A binder for this site on a TetR family transcriptional regulator from Microbacteriaceae faced a mixed chemical problem. The mostly helical surface set tryptophan, leucine and alanine side chains beside acidic and basic ones, so nonpolar patches had to be covered without leaving charged groups buried and unpaired.

Target sequence: MSSTSDRATSDRPTGRPRTIDPDAVSLVALRLFDEQGFDAVSMDDVATAAGVSRRSLFRLFPNKAALVWGGLDEFASRFGDALRERPSTESSSVALRAAYRIGATFPDDAVEVTRHRLRVIRANPSLEHVGAATVTSLTDAIVRFVAERDGATPDDLAVSVRAHALAAAASAALTWWALHGDGRPEDVVDRALALLA

Starting nanobody: QVQLVESGGGLVQPGGSLRLSCAASGFDFLFHSMTWVRQAPGKGPEWIATIMFFGIEYYADSTKGRFTISRDNAKNTLYLQMTSLKPEDTALYYCARRRRPSGDVGDIEYRGPGTQVTVSS

Predicted structure:
């Protein structure tokens, strides 16, 4: 493209994106973390390797840990939205299985960055507390949902057991998928939750 | 209807402390990362801190070590504990629900009307 007189053009039609893709930056960062270790890689190293300015990097990721956790927050947002949208007539088990499938339905261009993210979290002891905190937060939310939907209290044995079992199965399925799976993460999660039915 | 309502602002002397609160309603508070933003007169919005749904906290360099973000999911309430306040901290402080856990203030879905903090002798 290009109108010949445009200094910024030469090669610019509408085809080349001009905005930074956070998933592309995260993938670059996660590969560096795999190669060199999470603690050894700085935000400057990430900016250089991703070909972005330091300012642009910090606008998207306020610190190094955010490069790792971004996809988990997006999972939680999709999961929470899906739960809110489930018909009130569904049992808690049906609603949660559907919400987990939707939460794990990452866009095609985010699947491999998500796989690398989960592998990096598993492999790096400095990130271990993030995994535990994530599971605890999701489990607490699931306990509240199950109690409300089933007309029970959060202390009810059945509520506690169902919430913890579903959360643990989903976590195990995503970890398994990251290490061994070939296909889509939502399919593995859905299959895992079906095993508990 | 999503609603965010801030409180706890006021006039305080330099070196003082304040705790801001943000009452959230109309959405599942637990599943959302929450953010404090401030805007001083004549300036653009400045990101202060974010707390993710699972409790991990991020802070802007300007307030790191002086401000603490926290949340009480049972009360659907977000907090900002501010200490060692400086005249430069004078601003309208508002909480926000954001679409992404980035530090980009342009990625805010919903915000409250804010609470004024004034640090002056």
């Amino acid at each position: 493209m290009s109108s010949t007189s445009d200094r910024a053009t030469s090669d610019r039609p509408t085809g080349r994106p001009r905005t930074i893709d956070p998933d592309a930056v995260s993938l670059v960062a996660l590969r560096l973390f795999d190669e060199q270790g999470f603690d050894a890689v700085s935000m400057d190293d990430v900016a250089t390797a991703a070909g972005v300015s330091r300012r642009s990097l910090f606008r998207l990721f306020p610190n190094k840990a955010a490069l790792v956790w971004g996809g988990l927050d997006e999972f939680a947002s999709r999961f929470g939205d899906a739960l809110r949208e489930r018909p009130s007539t569904e049992s808690s088990s049906v609603a949660l299985r559907a919400a987990y499938r939707i939460g794990a339905t990452f866009p095609d261009d985010a699947v491999e960055v998500t796989r690398h993210r989960l592998r990096v979290i598993r492999a790096n002891p400095s990130l271990e507390h993030v995994g535990a905190a994530t599971v605890t937060s999701l489990t607490d939310a699931i306990v509240r949902f199950v109690a409300e939907r089933d007309g029970a209290t959060p202390d009810d044995l059945a509520v506690s057991v169902r919430a913890h079992a579903l959360a643990a199965a989903a976590s195990a399925a995503l970890t398994w998928w990251a290490l061994h799976g070939d296909g889509r993460p939502e399919d593995v999660v859905d299959r895992a939750l079906a095993l508990l039915a | 209807q999503v609603q965010l309502v801030e409180s706890g602002g006021g006039l305080v002397q330099p070196g003082g402390s304040l705790r801001l609160s943000c009452a959230a309603s109309g959405f599942d508070f637990l599943f959302h990362s929450m953010t404090w933003v401030r805007q001083a007169p004549g300036k653009g919005p400045e990101w202060i801190a974010t707390i993710m749904f699972f409790g991990i906290e991020y802070y802007a360099d300007s307030t790191k070590g002086r401000f603490t973000i926290s949340r009480d999911n049972a009360k659907n309430t977000l907090y900002l504990q501010m200490t060692s306040l400086k005249p430069e901290d004078t601003a309208l402080y508002y909480c926000a629900r954001r679409r992404r856990p980035s530090g980009d203030v342009g990625d805010i879905e919903y915000r409250g009307p804010g609470t004024q903090v004034t640090v002056s002798s």

Every structure and outcome here came from prediction, and no affinity was measured. A script chose the edits, applying each set to the current lead. Numbering runs sequentially along each chain, not by an antibody scheme, and edited positions always belong to the binder.

The first round combined S33D, Y58F and R100S. S33 in CDR1 had hydrogen-bonded to target D73, Y58 in CDR2 had rested on target P62, N63 and A66, and R100 in CDR3 had paired with target E74. The variant was predicted to bind far worse. It could not be placed reliably, though repulsion between the new aspartate and target D73 was a plausible cause.

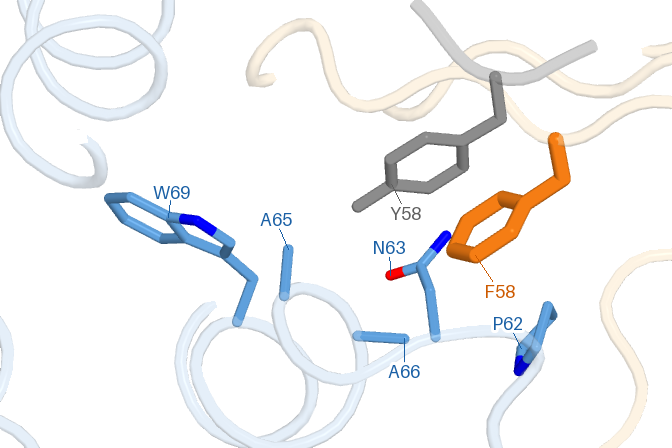
Y58F beside target P62, N63 and A66, with the old side chain gray, the new one orange and target residues blue. Here and below, any dashes link polar atoms that lie close in one sampled model; a bond that most other predictions lack is treated as absent in the text.

Round two made F53Y, F54L and D104W. In CDR2, F53 had covered target A76, S137 and L138, and F54 target W69 and T134; D104 in CDR3 had held target R59 by a salt bridge and a backbone hydrogen bond. The modelled interface deteriorated. No dependable pose emerged, and either altered packing or the lost charge might have contributed.

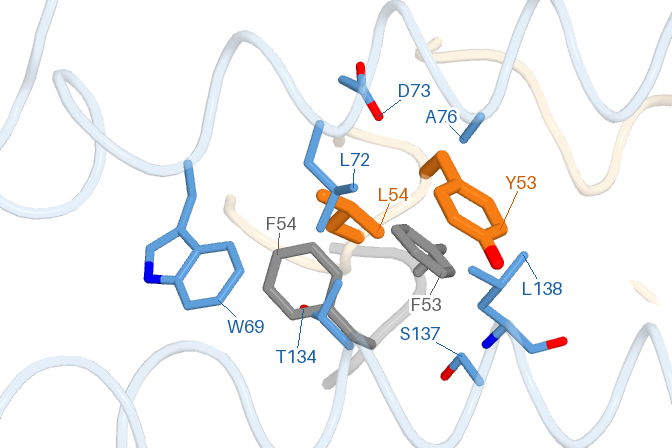
F53Y and F54L near target W69, A76, T134 and L138.

In round three, F53H and F54R replaced the same phenylalanines, while P101T replaced a CDR3 proline lying against target D73. The calculation disfavored the set. Its placement was uncertain, but polar side chains probably suited that largely nonpolar patch poorly.

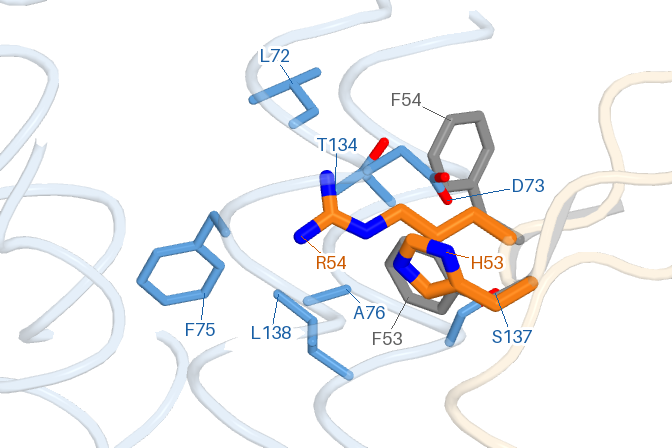
F53H and F54R, overlaid on the earlier pose, near target A76, T134 and L138.

Round four brought H32S, S33H and D104Y. H32 in CDR1 had only grazed target S77 and D81, whereas S33 and D104 had bonded to target D73 and R59, respectively. This variant underperformed in silico. Without a trustworthy structure, the loss could not be traced to any one edit.

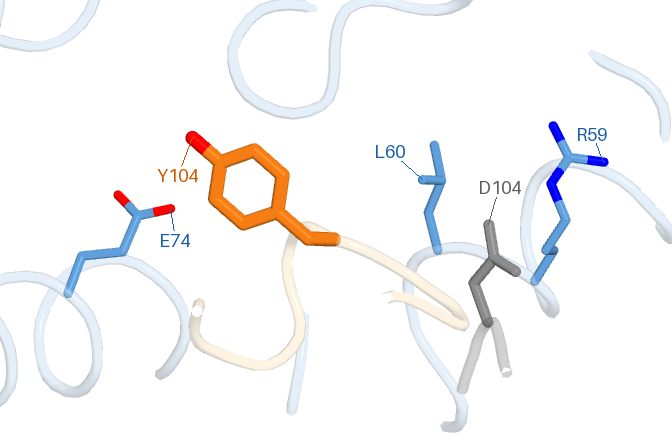
D104Y, overlaid on the earlier pose, near target R59, L60 and E74.

Y58F returned alone in round five, removing the hydroxyl from the ring on target P62, N63 and A66. It was predicted to be harmless, but gained nothing and was not kept. Phenylalanine made the same contacts, suggesting that the hydroxyl was dispensable and that round one's loss involved the other edits.

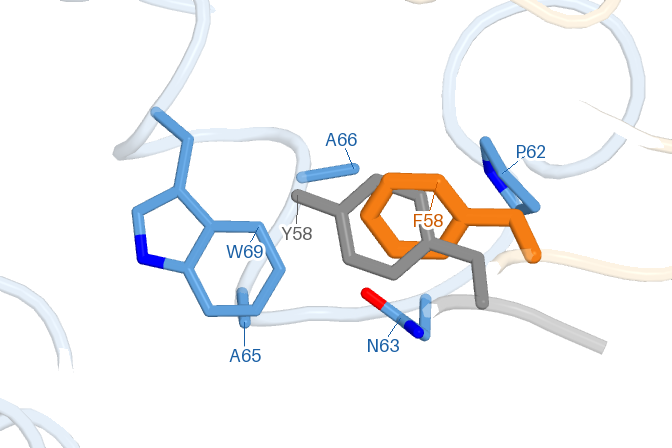
Y58F alone, beside target P62, N63 and A66.

Round six tried M52R, Y58L and G103T. M52 in CDR2 had touched target W69 and D73, Y58 the patch around target P62, and G103 in CDR3 had made a backbone hydrogen bond to target R59. Predicted binding stayed about level. In a shifted pose, R52 formed a salt bridge with target D73, L58 met target L60 and P62, and T103 had no lasting contact. Gains and losses may have cancelled.

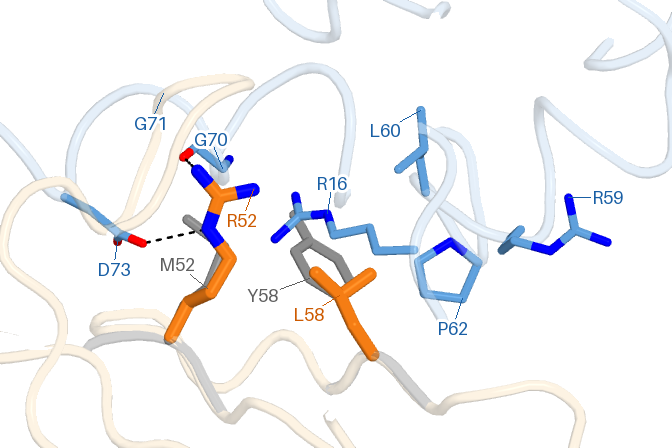
M52R and Y58L near target L60, P62, G70 and D73, with the old binder overlaid on the new pose.

Round seven applied S33Y, R100K and P101Y to residues that had engaged target D73 and E74. The calculation had no clear preference. The binder sat differently, with Y33 bonding to target D73 and both K100 and Y101 reaching target D81. K100 also lay near target R84, whose like charge may have offset its new salt bridge.

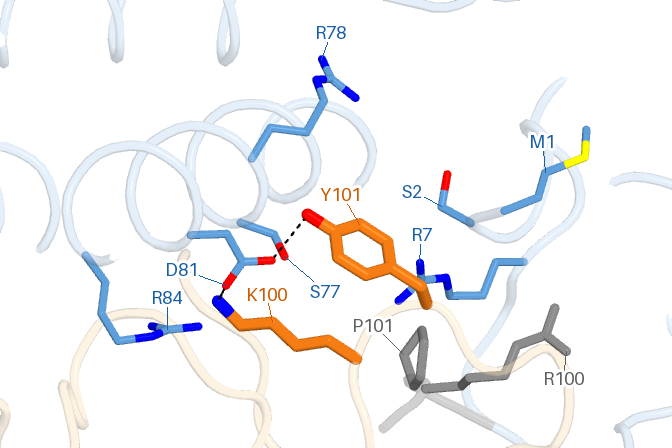
R100K and P101Y near target D81 and R84, with the old binder overlaid on the new pose.

D28R, F31Y and Y58D made up round eight. In CDR1, D28 had brushed target R84 and F31 had nestled against target F79, G80, L83 and A141; Y58 had covered the target P62 patch. The modelled interface deteriorated sharply. No reliable pose remained, but an arginine facing target R84, a hydroxyl in a nonpolar hollow and the loss of ring packing were all possible causes.

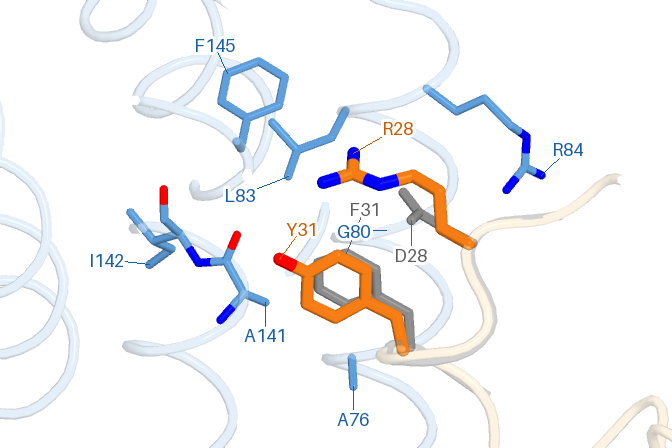
D28R and F31Y, overlaid on the earlier pose, near target G80, L83, R84 and A141.

Round nine, R100E, reversed the charge that had paired with target E74. The variant was predicted to bind about as well as the current lead. The pose shifted and E100 lay near the target's acidic D23 and E74, so the contacts did not explain this tolerance.

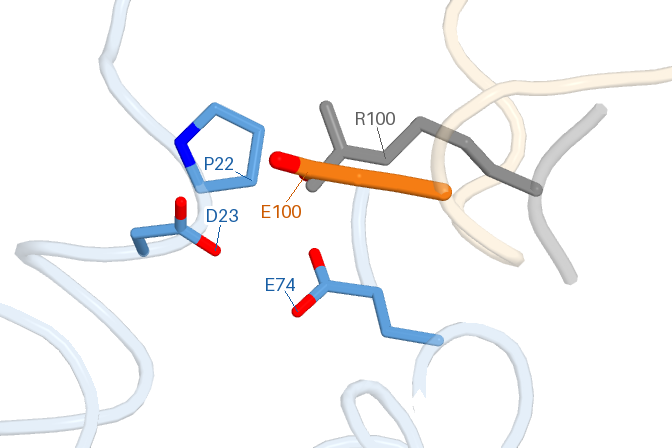
R100E near target P22, D23 and E74.

In round ten, R100G removed that salt-bridging side chain altogether. The edit was neutral in silico. Glycine merely skimmed target D73, and together with the charge reversal this implied that the bridge to target E74 contributed little.

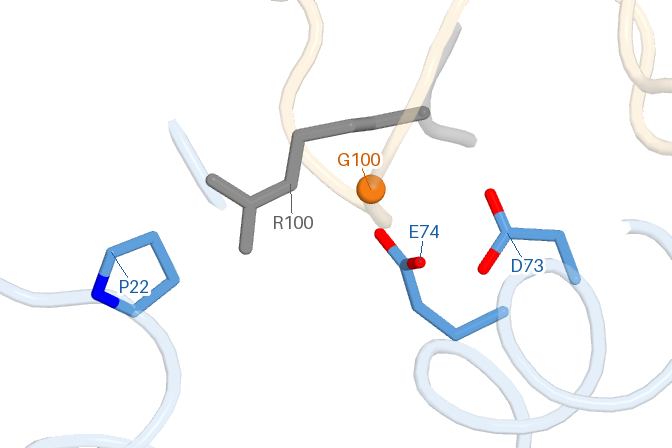
R100G near target P22, D73 and E74.

Round eleven made L30F in CDR1, where leucine had touched target A141. The variant was predicted to bind better and replaced the starting design as the current lead. F30 spread across target S137, A141 and R144, probably because its larger ring covered more of the helix. Elsewhere, binder F53 gained target L72 and binder G103 a backbone bond to target L60, while binder F31 lost target L83.

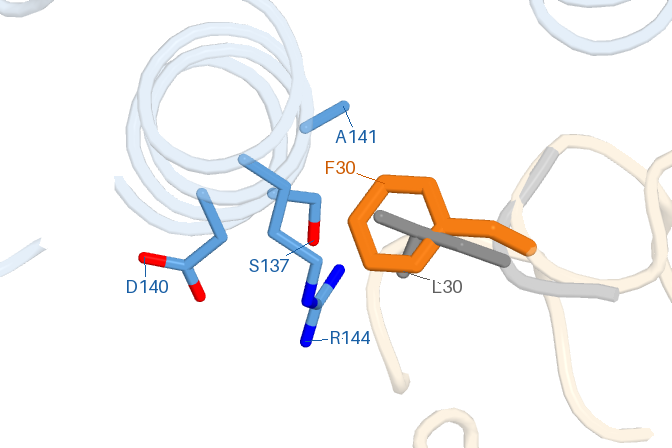
L30F beside target S137, A141 and R144.

Round twelve joined the reversal F30L with S33A and P101Y. F30 had held the contacts just described, S33 its bond to target D73, and P101 had leaned on target G70 and D73. The set was predicted to be harmful. In a shifted pose, L30 kept only target A141, and A33 and Y101 scarcely reached the target. Giving up the ring likely explained part of the loss.

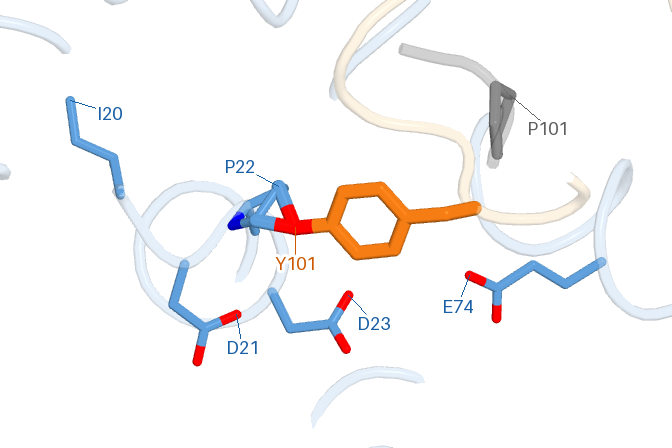
P101Y near target P22 and E74, with the old binder overlaid on the new pose.

Round thirteen combined F29V, S33A and E57T. Neither F29 in CDR1 nor E57 in CDR2 had touched the target consistently, while S33 had bonded to target D73. The calculation strongly favored this variant, which became the current lead with all three edits. V29 and T57 still lacked stable contacts, and A33 gave up the hydrogen bond. However, the pose shifted: binder F30 reached target T134 and L138, and the backbone of binder G26 bonded to target R84, although some packing was lost, including binder W47 on target P62. The loops may have reseated more snugly, but no single edit could be credited.

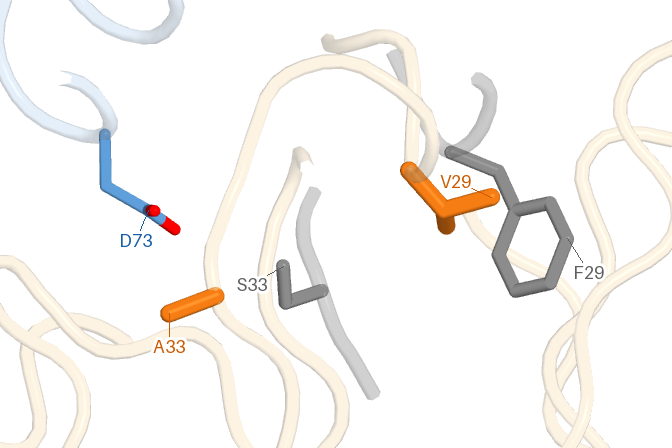
F29V and S33A, shown with target D73.

Round fourteen tested Y110F, at a CDR3 position with no persistent target contact. Predicted binding hardly moved, and the edit was dropped. F110 likewise stayed clear of the interface, so the hydroxyl probably mattered little.

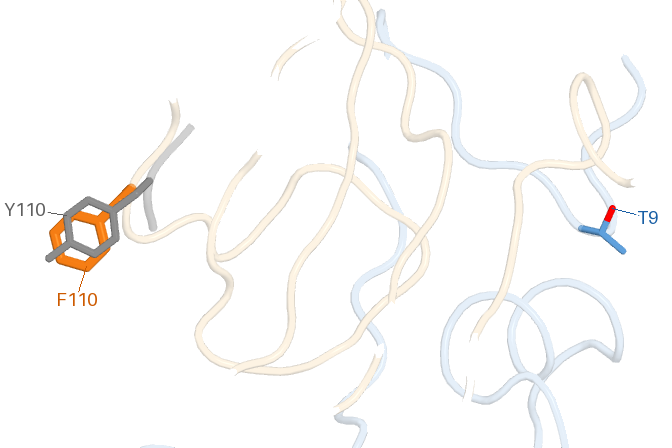
Y110F, shown with target T9.

In round fifteen, D104E lengthened an aspartate that no longer held the target steadily. The modelled interface was about as good as before, leaving the current lead in place. Glutamate formed a salt bridge with target R59, perhaps too exposed to water to add much.

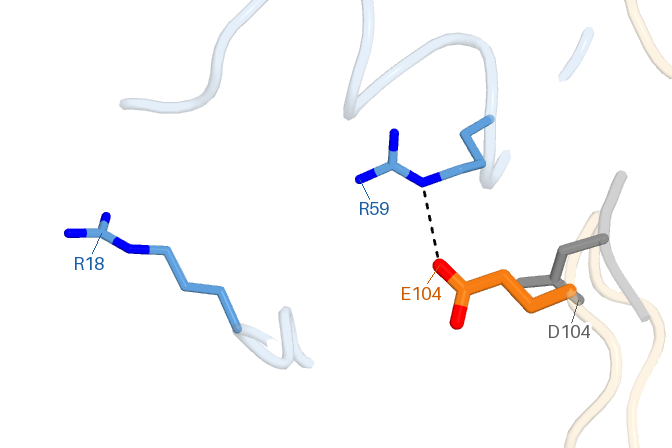
D104E near target R18 and R59.

Round sixteen made F30N, H32K and V105L. F30 had covered target T134, S137 and L138, H32 had hydrogen-bonded to target S77 and D81, and V105 in CDR3 had lacked a regular partner. The variant was predicted to bind worse. In a shifted pose, K32 kept the bond to target S77 and formed a salt bridge with target D81, but N30 and L105 made only glancing contacts. Lost aromatic packing was the likeliest cause, though it was not isolated.

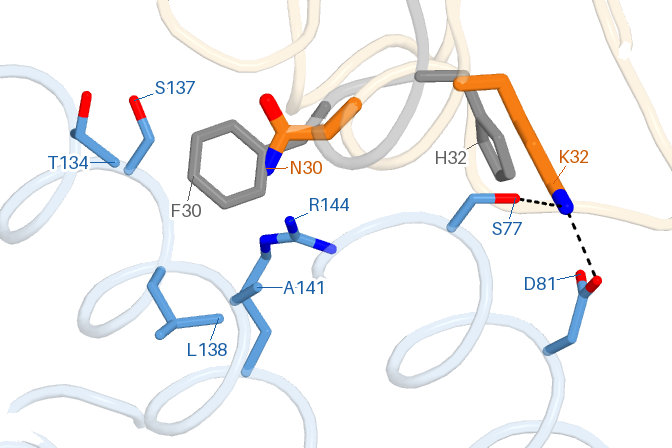
F30N and H32K near target S77, D81, T134, S137 and L138.

The best design came from round thirteen. It carried F29V, L30F, S33A and E57T, had a confidently modelled interface, and was predicted to bind far better than the start.

Final sequence: QVQLVESGGGLVQPGGSLRLSCAASGFDVFFHAMTWVRQAPGKGPEWIATIMFFGITYYADSTKGRFTISRDNAKNTLYLQMTSLKPEDTALYYCARRRRPSGDVGDIEYRGPGTQVTVSS

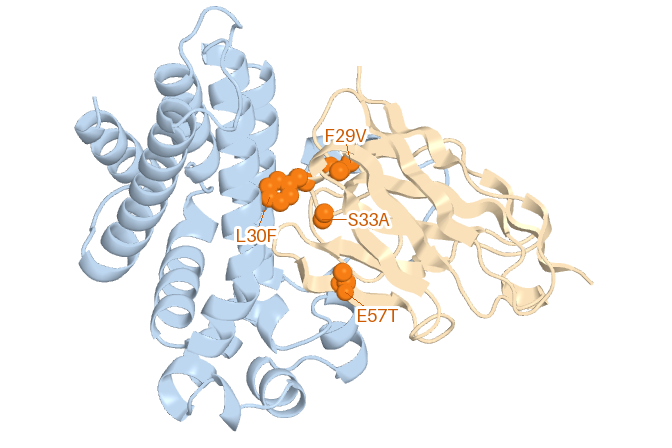
The final complex, with the target pale blue, the binder pale orange and side chains that differ from the start as orange spheres.

Overall, the predictions favored aromatic packing from CDR1 and CDR2. Binder F30, F31, F53 and F54 covered the target helices around W69, A76, F79, T134 and L138, supported by binder M52 and I56, although only the phenylalanine at position 30 was tested in isolation. Polar contacts bordered this core, with binder G26 and D28 meeting target R84, and binder H32 and R97 meeting target D81. Binder position 58 accepted either tyrosine or phenylalanine, and alanine at 33 was favored in the company of V29 and T57. Salt bridges from positions 100 and 104 brought little predicted benefit. Every set that put a smaller or more polar residue in place of a core phenylalanine was disfavored, so the predictions argued for keeping those rings and avoiding such replacements.